Scientist: How does a binder cover greasy side chains while satisfying the acids and backbone groups around them? That is the problem at this site on an SRPBCC domain-containing protein from Timonella senegalensis.

The target sequence is: MSRTDTATRIVPAEAPQAFAALTSKDALETWLPPTGMTGKIEDFDASVGGGYRMTLTLDDESLATGKTNATQDVVNVKYLEIVENEKIVQGGSFETEDPSFADGMTMTWTLEPTRRGTQVTVRADNVPDAIDQEDHITGLNSSLDNLARYLGE

The starting minibinder is: MSLKELKKEFIELLKRFREELKKHGKSFNLAVFPGFSGVSEAMLYIFMLRYMLKMLEEIPDSPEVRELRKKLEELLKKFEEYEEEQEKKEKQ

Modelled complex:
């Protein structure tokens, strides 16, 4: 049985602004990386069949002594479906030799206008069992909170 | 114990963890898709440690794996205690 994890929140922006935050290189580099990490996007193409490659780095230089790659990983995101201002479907993969890891996982973002802003729902399908569900839902909610903070500036 | 000291322990254990996974044709990525962008830094490490511990359940048991699991569990507890202390300070 495939696992689905979902979170939803009203963000203080109109749907086009929320949509732009999901399809803009600078926005994604700003709001998406976790506290304590820096994200850099390469090969950015926000169209169906395109995507981006984000390198995530742990931020403490004292941690980089010894091995340079120990603190840095890459995620590849692909835009599978785009309905302007309404819906974005993304596939993601980690650069890994384990083919069962994150394979087939998708993220669906839906944007519904409301009187107080935009209701943003993120649904992750085919979530790996090794990712704790409570932790992942906490992460999805925290990402929506950060998106809301980014948009409310 | 400082967050910087805890992060150093994490990096040393992460190196050992990746070596153990590689013996079994597996790898680990620090990124969770999407990122955990709104959580505290300590919570990020807590989630990563729980994920690492869960992945260890999928590889064959050995003295090396048992020792690594114990060390990861000890570090997880230290991060949890650190996070609890930070939450108390925020409520003051």
């Amino acid at each position: 049985m495939s696992r689905t994890d979902t979170a939803t929140r009203i963000v203080p922006a109109e749907a086009p602004q929320a949509f732009a935050a999901l399809t803009s290189k600078d926005a994604l580099e700003t709001w998406l990386p976790p506290t304590g990490m820096t994200g850099k996007i390469e090969d950015f193409d926000a169209s169906v069949g395109g995507g981006y490659r984000m390198t995530l780095t742990l931020d403490d230089e004292s941690l980089a002594t010894g091995k340079t790659n120990a603190t840095q990983d890459v995620v590849n995101v692909k835009y599978l479906e785009i309905v302007e201002n309404e819906k974005i479907v993304q596939g993601g993969s980690f650069e890994t030799e384990d083919p069962s890891f994150a394979d087939g996982m998708t993220m669906t973002w839906t944007l519904e206008p409301t009187r107080r802003g935009t209701q943003v729902t993120v649904r992750a399908d085919n979530v790996p069992d090794a990712i704790d569900q409570e932790d992942h839902i906490t992460g999805l909610n925290s990402s929506l909170d950060n998106l809301a903070r980014y948009l409310g500036e | 114990m400082s967050l910087k000291e805890l992060k150093k322990e994490f990096i040393e254990l992460l190196k050992r963890f990746r070596e153990e996974l590689k013996k079994h044709g597996k790898s680990f990525n620090l990124a969770v898709f999407p990122g955990f962008s709104g959580v505290s830094e300590a919570m990020l490490y807590i989630f990563m440690l729980r994920y690492m511990l869960k992945m260890l359940e999928e590889i064959p048991d050995s003295p090396e794996v048992r020792e690594l699991r114990k060390k990861l569990e000890e570090l997880l507890k230290k991060f949890e205690e650190y996070e609890e202390e930070q939450e108390k300070k925020e409520k003051q």

Colleague: Structures and binding outcomes here all come from computed models of the complex, not measurements. The binder meets the target through two helices and the loop between them. Each candidate adds binder mutations to the baseline, the best design so far.

Scientist: In L30F/F47W, the original leucine touches target M37, L58, T71 and D73, and the phenylalanine touches target D135 and T138. Does this improve predicted binding?

Colleague: No, it makes it worse. The binder docks differently, with F30 at target S142 and W47 taking over much of the leucine's patch. The larger rings may not fit the original arrangement.

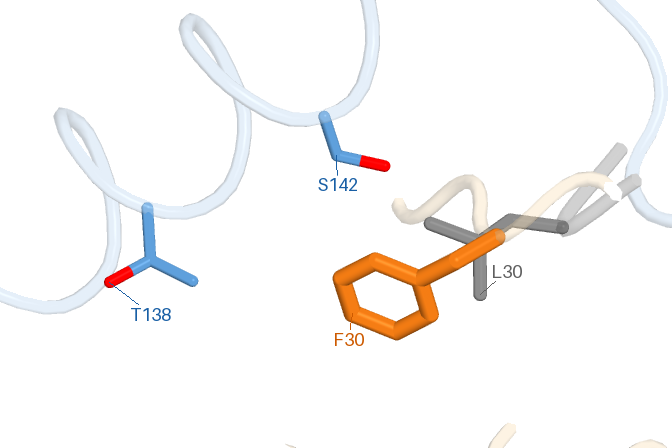
L30F near target T138 and S142, with the old binder overlaid on the new pose, the old side chain gray, the new orange and target residues blue. Only one of the repeated predictions is pictured each time, with dashes for its possible hydrogen bonds; the text follows the consensus of the predictions, so the two can differ.

Scientist: A31Q/F36A changes an alanine against target V75 and F94 and a ring against target H136 and G139. Is it expected to bind less well?

Colleague: Yes, far less well, and no reliable pose emerges. Putting an amide in a greasy spot and removing the ring could both contribute.

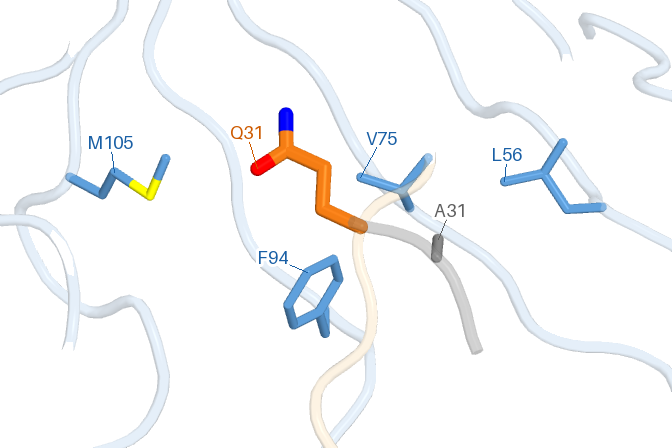
A31Q overlaid on the earlier pose, near target L56, V75 and F94.

Scientist: For I11R/V39K, the isoleucine rests on target L63 and T71, while the valine grazes target T35 and S142. Is this a predicted improvement?

Colleague: No, a large step backward. R11 pairs with target E61, but K39 remains marginal, and binder G35 and S37 lose hydrogen bonds. The salt bridge apparently cannot offset a disturbed loop.

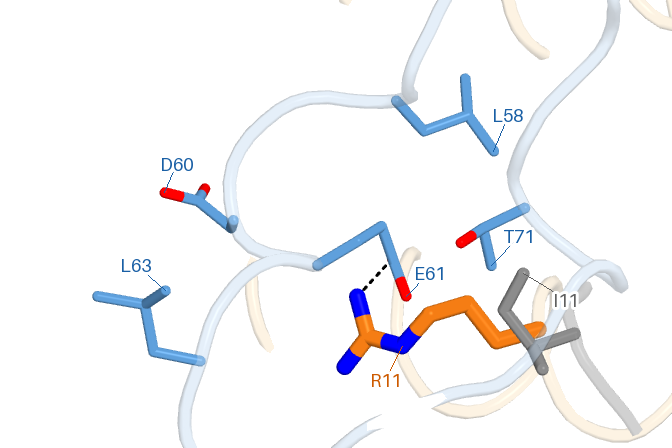
I11R beside target E61, L63 and T71.

Scientist: In S37M/G38Y, the serine hydrogen-bonds to target W31's backbone, and the glycine skims target S142, N146 and R149. Is the change favourable in the models?

Colleague: No, strongly unfavourable, with no convincing placement. This stretch of loop probably needs small residues.

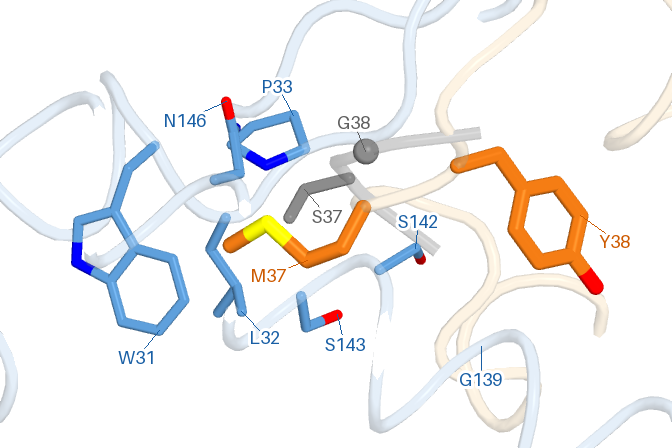
S37M/G38Y overlaid on the earlier pose, near target W31, L32, S143 and N146.

Scientist: F36V/Y45E replaces the ring on target H136 and G139 and a tyrosine brushing target L58. Does predicted binding improve?

Colleague: No, it gets much worse, and the pose is uncertain. Valine may cover too little of the target helix, though the added charge could also matter.

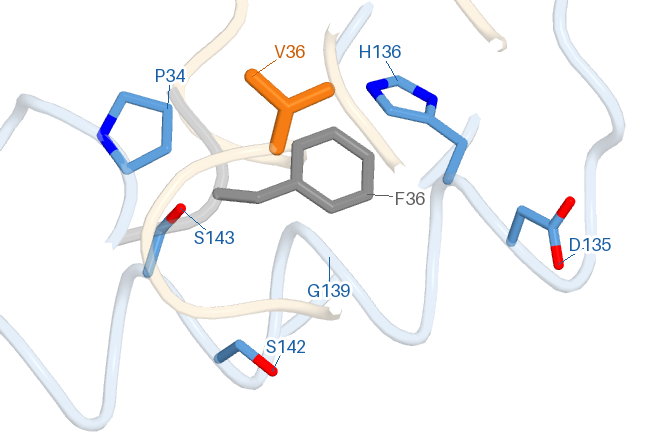
F36V beside target D135, H136 and G139.

Scientist: F36S/R50N changes that same ring and an arginine paired with target D135. Is modelled binding weaker?

Colleague: Yes, far weaker, without a dependable pose. Short polar groups presumably replace neither the ring's surface nor the arginine's charge.

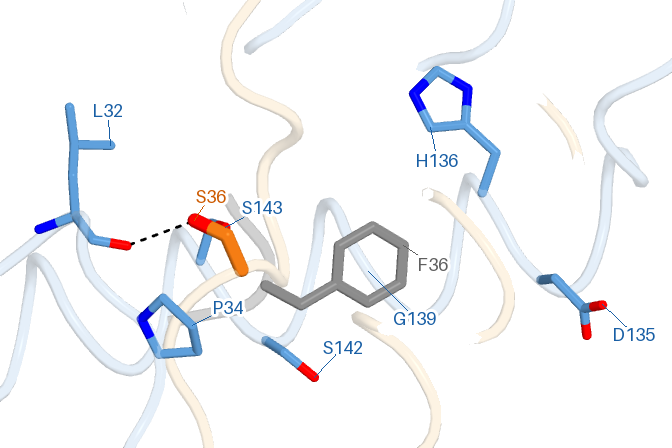
F36S beside target H136, G139 and S143.

Scientist: In K4R/K54R, the first lysine hardly reaches target D60 and S62, and the second lies against target A130. Is an improvement predicted?

Colleague: Yes, and this becomes the baseline. R4 forms a salt bridge with target E61, while R54 adds a hydrogen bond to target D129's backbone. Binder K7 and S37 also gain bonds to the target backbone. Arginine's reach and multiple donors may help at either position.

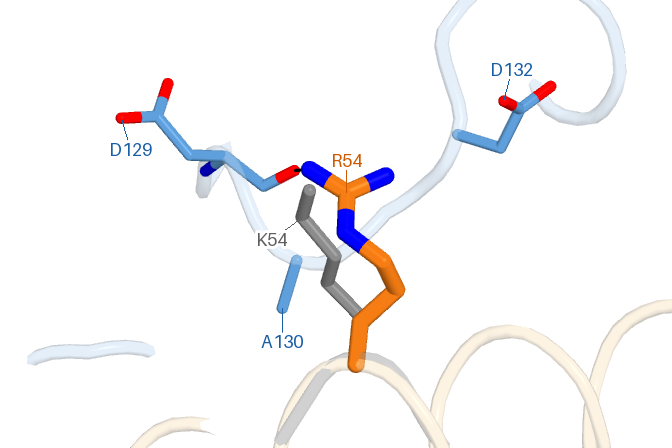
K54R beside target D129, A130 and D132.

Scientist: R4H/I11T alters the arginine paired with target E61 and the isoleucine on target T71. Do the predictions favour it?

Colleague: No, it is very unfavourable, with no trustworthy pose. Histidine is usually uncharged and threonine offers less greasy surface, so the first helix may lose its footing.

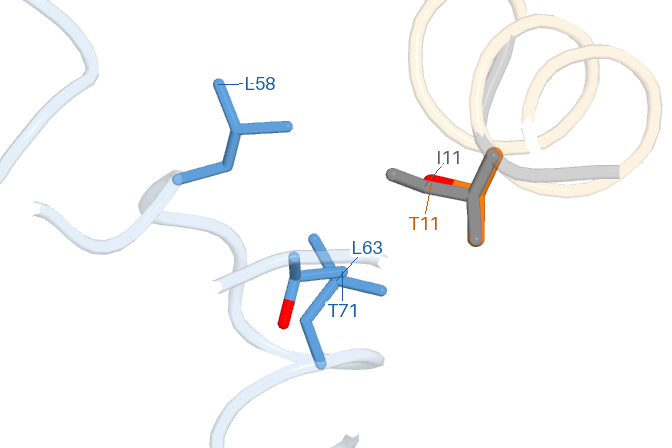
I11T overlaid on the earlier pose, near target L58, L63 and T71.

Scientist: With K7Y/F28K, the original lysine bonds to target D59's backbone, and the phenylalanine just brushes target D73. Does computed binding improve?

Colleague: No, it is much worse, and the placement is unresolved. Losing that bond might matter, as might charging a hydrophobic loop position.

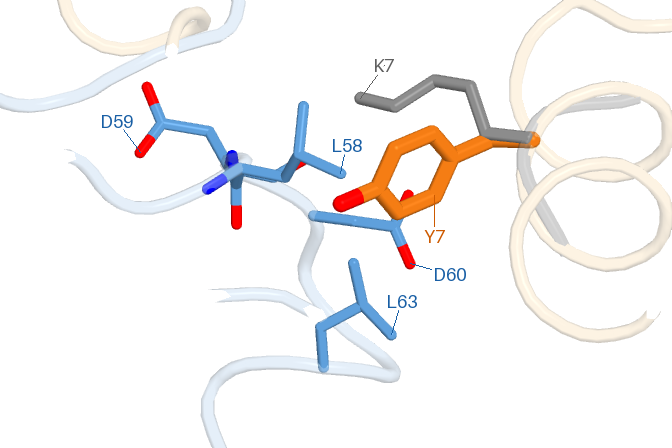
K7Y overlaid on the earlier pose, near target D59, D60 and L63.

Scientist: In K26E/L30I, the lysine has no lasting target contact, while the leucine touches target M37, L58 and D73, bonding to the last through its backbone. Is weaker binding expected?

Colleague: Yes, much weaker, with no reliable pose. Together with L30F, this suggests leucine's shape matters, although neither mutation appears alone.

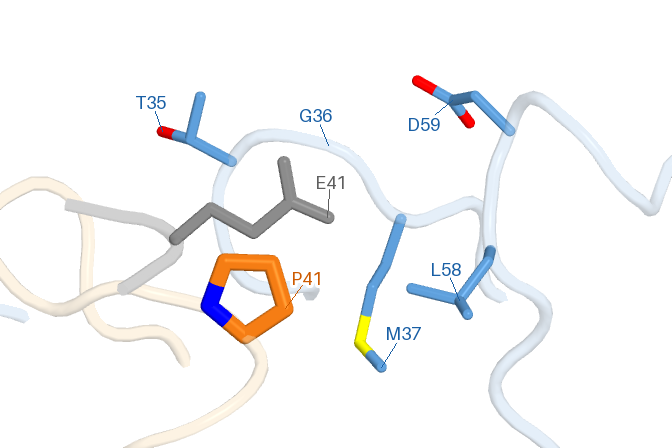
L30I among target M37, L58 and D73.

Scientist: E41P/F47L changes a glutamate against target T35 and G36 and the ring on target D135 and T138. Is it predicted to beat the baseline?

Colleague: No, it falls far behind. The binder shifts, P41 meets target T35, M37 and L58, and L47 keeps only target D135. Proline may distort the helix, while leucine seems to cover less surface.

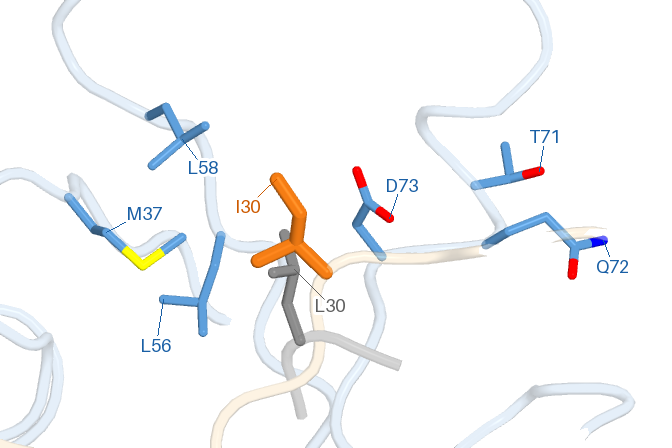
E41P beside target T35, G36, M37 and L58.

Scientist: E41N/F47K starts from those same contacts. Is it favourable for modelled binding?

Colleague: No, highly unfavourable. N41 only grazes target G36. K47 gains a salt bridge with target D135 but leaves target T138, and binder R4 and K7 lose polar contacts. Charge pairing seems a poor exchange for the lost packing.

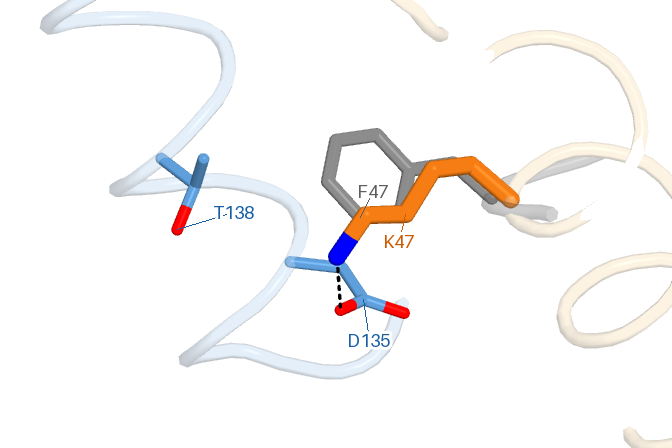
F47K beside target D135 and T138.

Scientist: K7N/R50K changes the lysine bonded to target D59's backbone and the arginine paired with target D135. Does it improve predicted binding?

Colleague: No, it makes it far worse. K50 keeps the salt bridge, but N7 has no stable target contact, perhaps because it is too short. The binder loop also loses contacts with target L32.

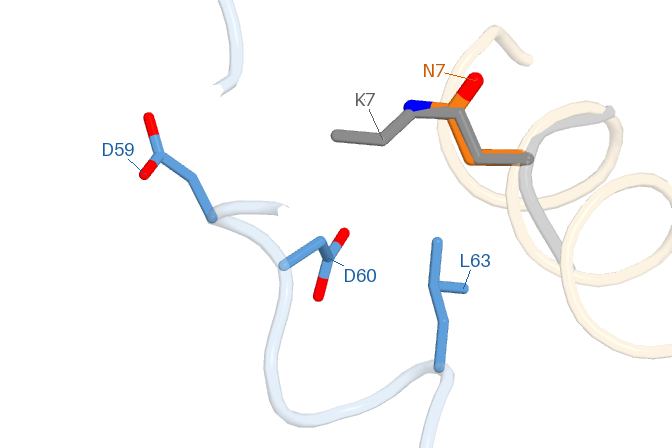
K7N near target D59, D60 and L63.

Scientist: In E58K/L68I, the glutamate scarcely meets target A130, and the leucine, in the third helix, has no regular target contact. Is it expected to bind less well?

Colleague: No, better, and both mutations carry forward. K58 rests on target A130 and pairs with target D129, while I68 stays off the interface. The backbones of binder F36 and G38 gain bonds to target S143 and S142, though binder R4 loses its salt bridge and S37 loses some bonding. Reversing a charge beside an acid is the likelier cause, but it is not isolated.

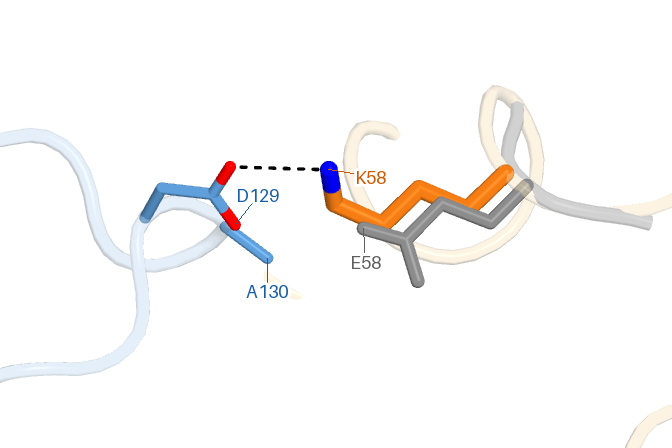
E58K beside target D129 and A130.

Scientist: For F36Y/L44R, the ring covers target D135, H136 and G139, and the leucine touches target P34 and M37. Is the predicted effect favourable?

Colleague: No, unfavourable. Y36 loses contact with target D135 and its backbone bond to target S143, while R44 keeps the leucine's neighbours. The hydroxyl may displace the loop, or the charge may suit that nonpolar patch poorly.

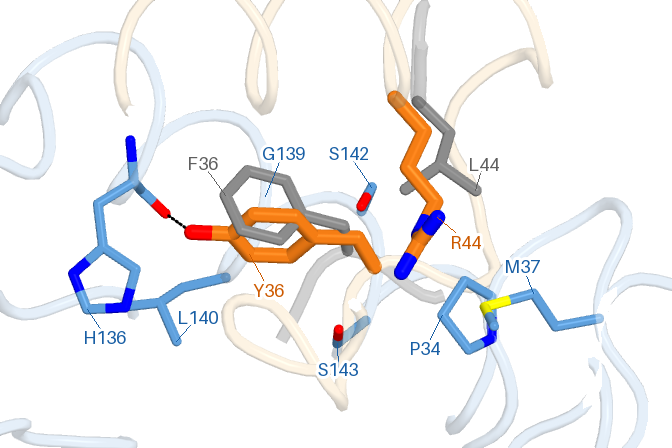
F36Y/L44R near target P34, M37, H136 and G139.

Scientist: In P34M/E64K, the binder's proline touches target L32 and L56 and bonds through its backbone to target S143. The glutamate, in the third helix, has no persistent target contact. Does modelled binding improve?

Colleague: Yes, and this becomes the baseline. M34 gives up that bond but touches target L32, M54, L56 and V75. Flexible methionine plausibly fills this hydrophobic patch more fully. K64 stays off the interface, though an indirect contribution is possible.

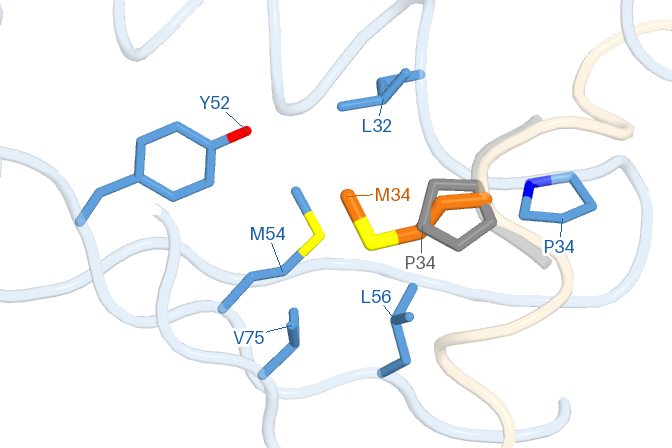
P34M among target L32, M54, L56 and V75.

Scientist: Which design is best overall?

Colleague: The one carrying K4R/P34M/K54R/E58K/E64K/L68I, predicted to bind far better than the start, with a confidently modelled interface.

Its sequence is: MSLRELKKEFIELLKRFREELKKHGKSFNLAVFMGFSGVSEAMLYIFMLRYMLRMLEKIPDSPKVREIRKKLEELLKKFEEYEEEQEKKEKQ

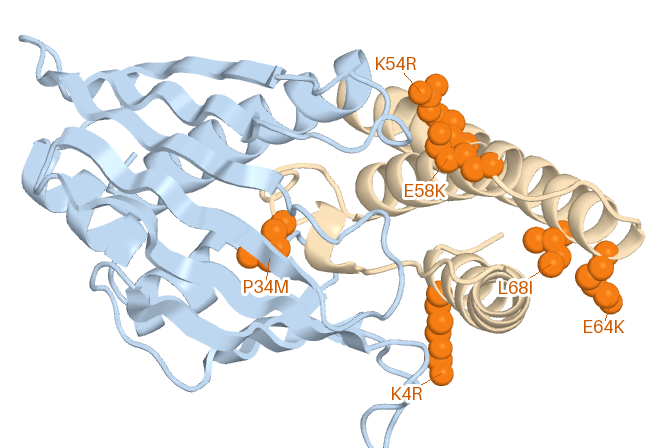
The final complex, with the target pale blue, the binder pale orange and side chains differing from the start as orange spheres.

Scientist: What does this target want from a binder?

Colleague: The predictions favour a loop that brings hydrophobic side chains to the target's strands: leucine at binder position 30, alanine at 31 and methionine at 34. Against the target's helices they favour phenylalanine at 36, then small residues at 37 and 38, where the loop hydrogen-bonds to target S142 and S143.

On the binder's second helix, L44, F47 and Y51 supply packing, while R50, R54 and K58 offer long, positive side chains to the region around target D129 and D135. On its first helix, I11 provides nonpolar contact, K7 reaches the target backbone and R18 pairs with target D73.

The predictions argue against shrinking binder F36, crowding positions 37 and 38, reshaping L30 or F47, or trading packing for charge, even when a salt bridge results. Because the mutations come in pairs, each single-position preference remains an inference.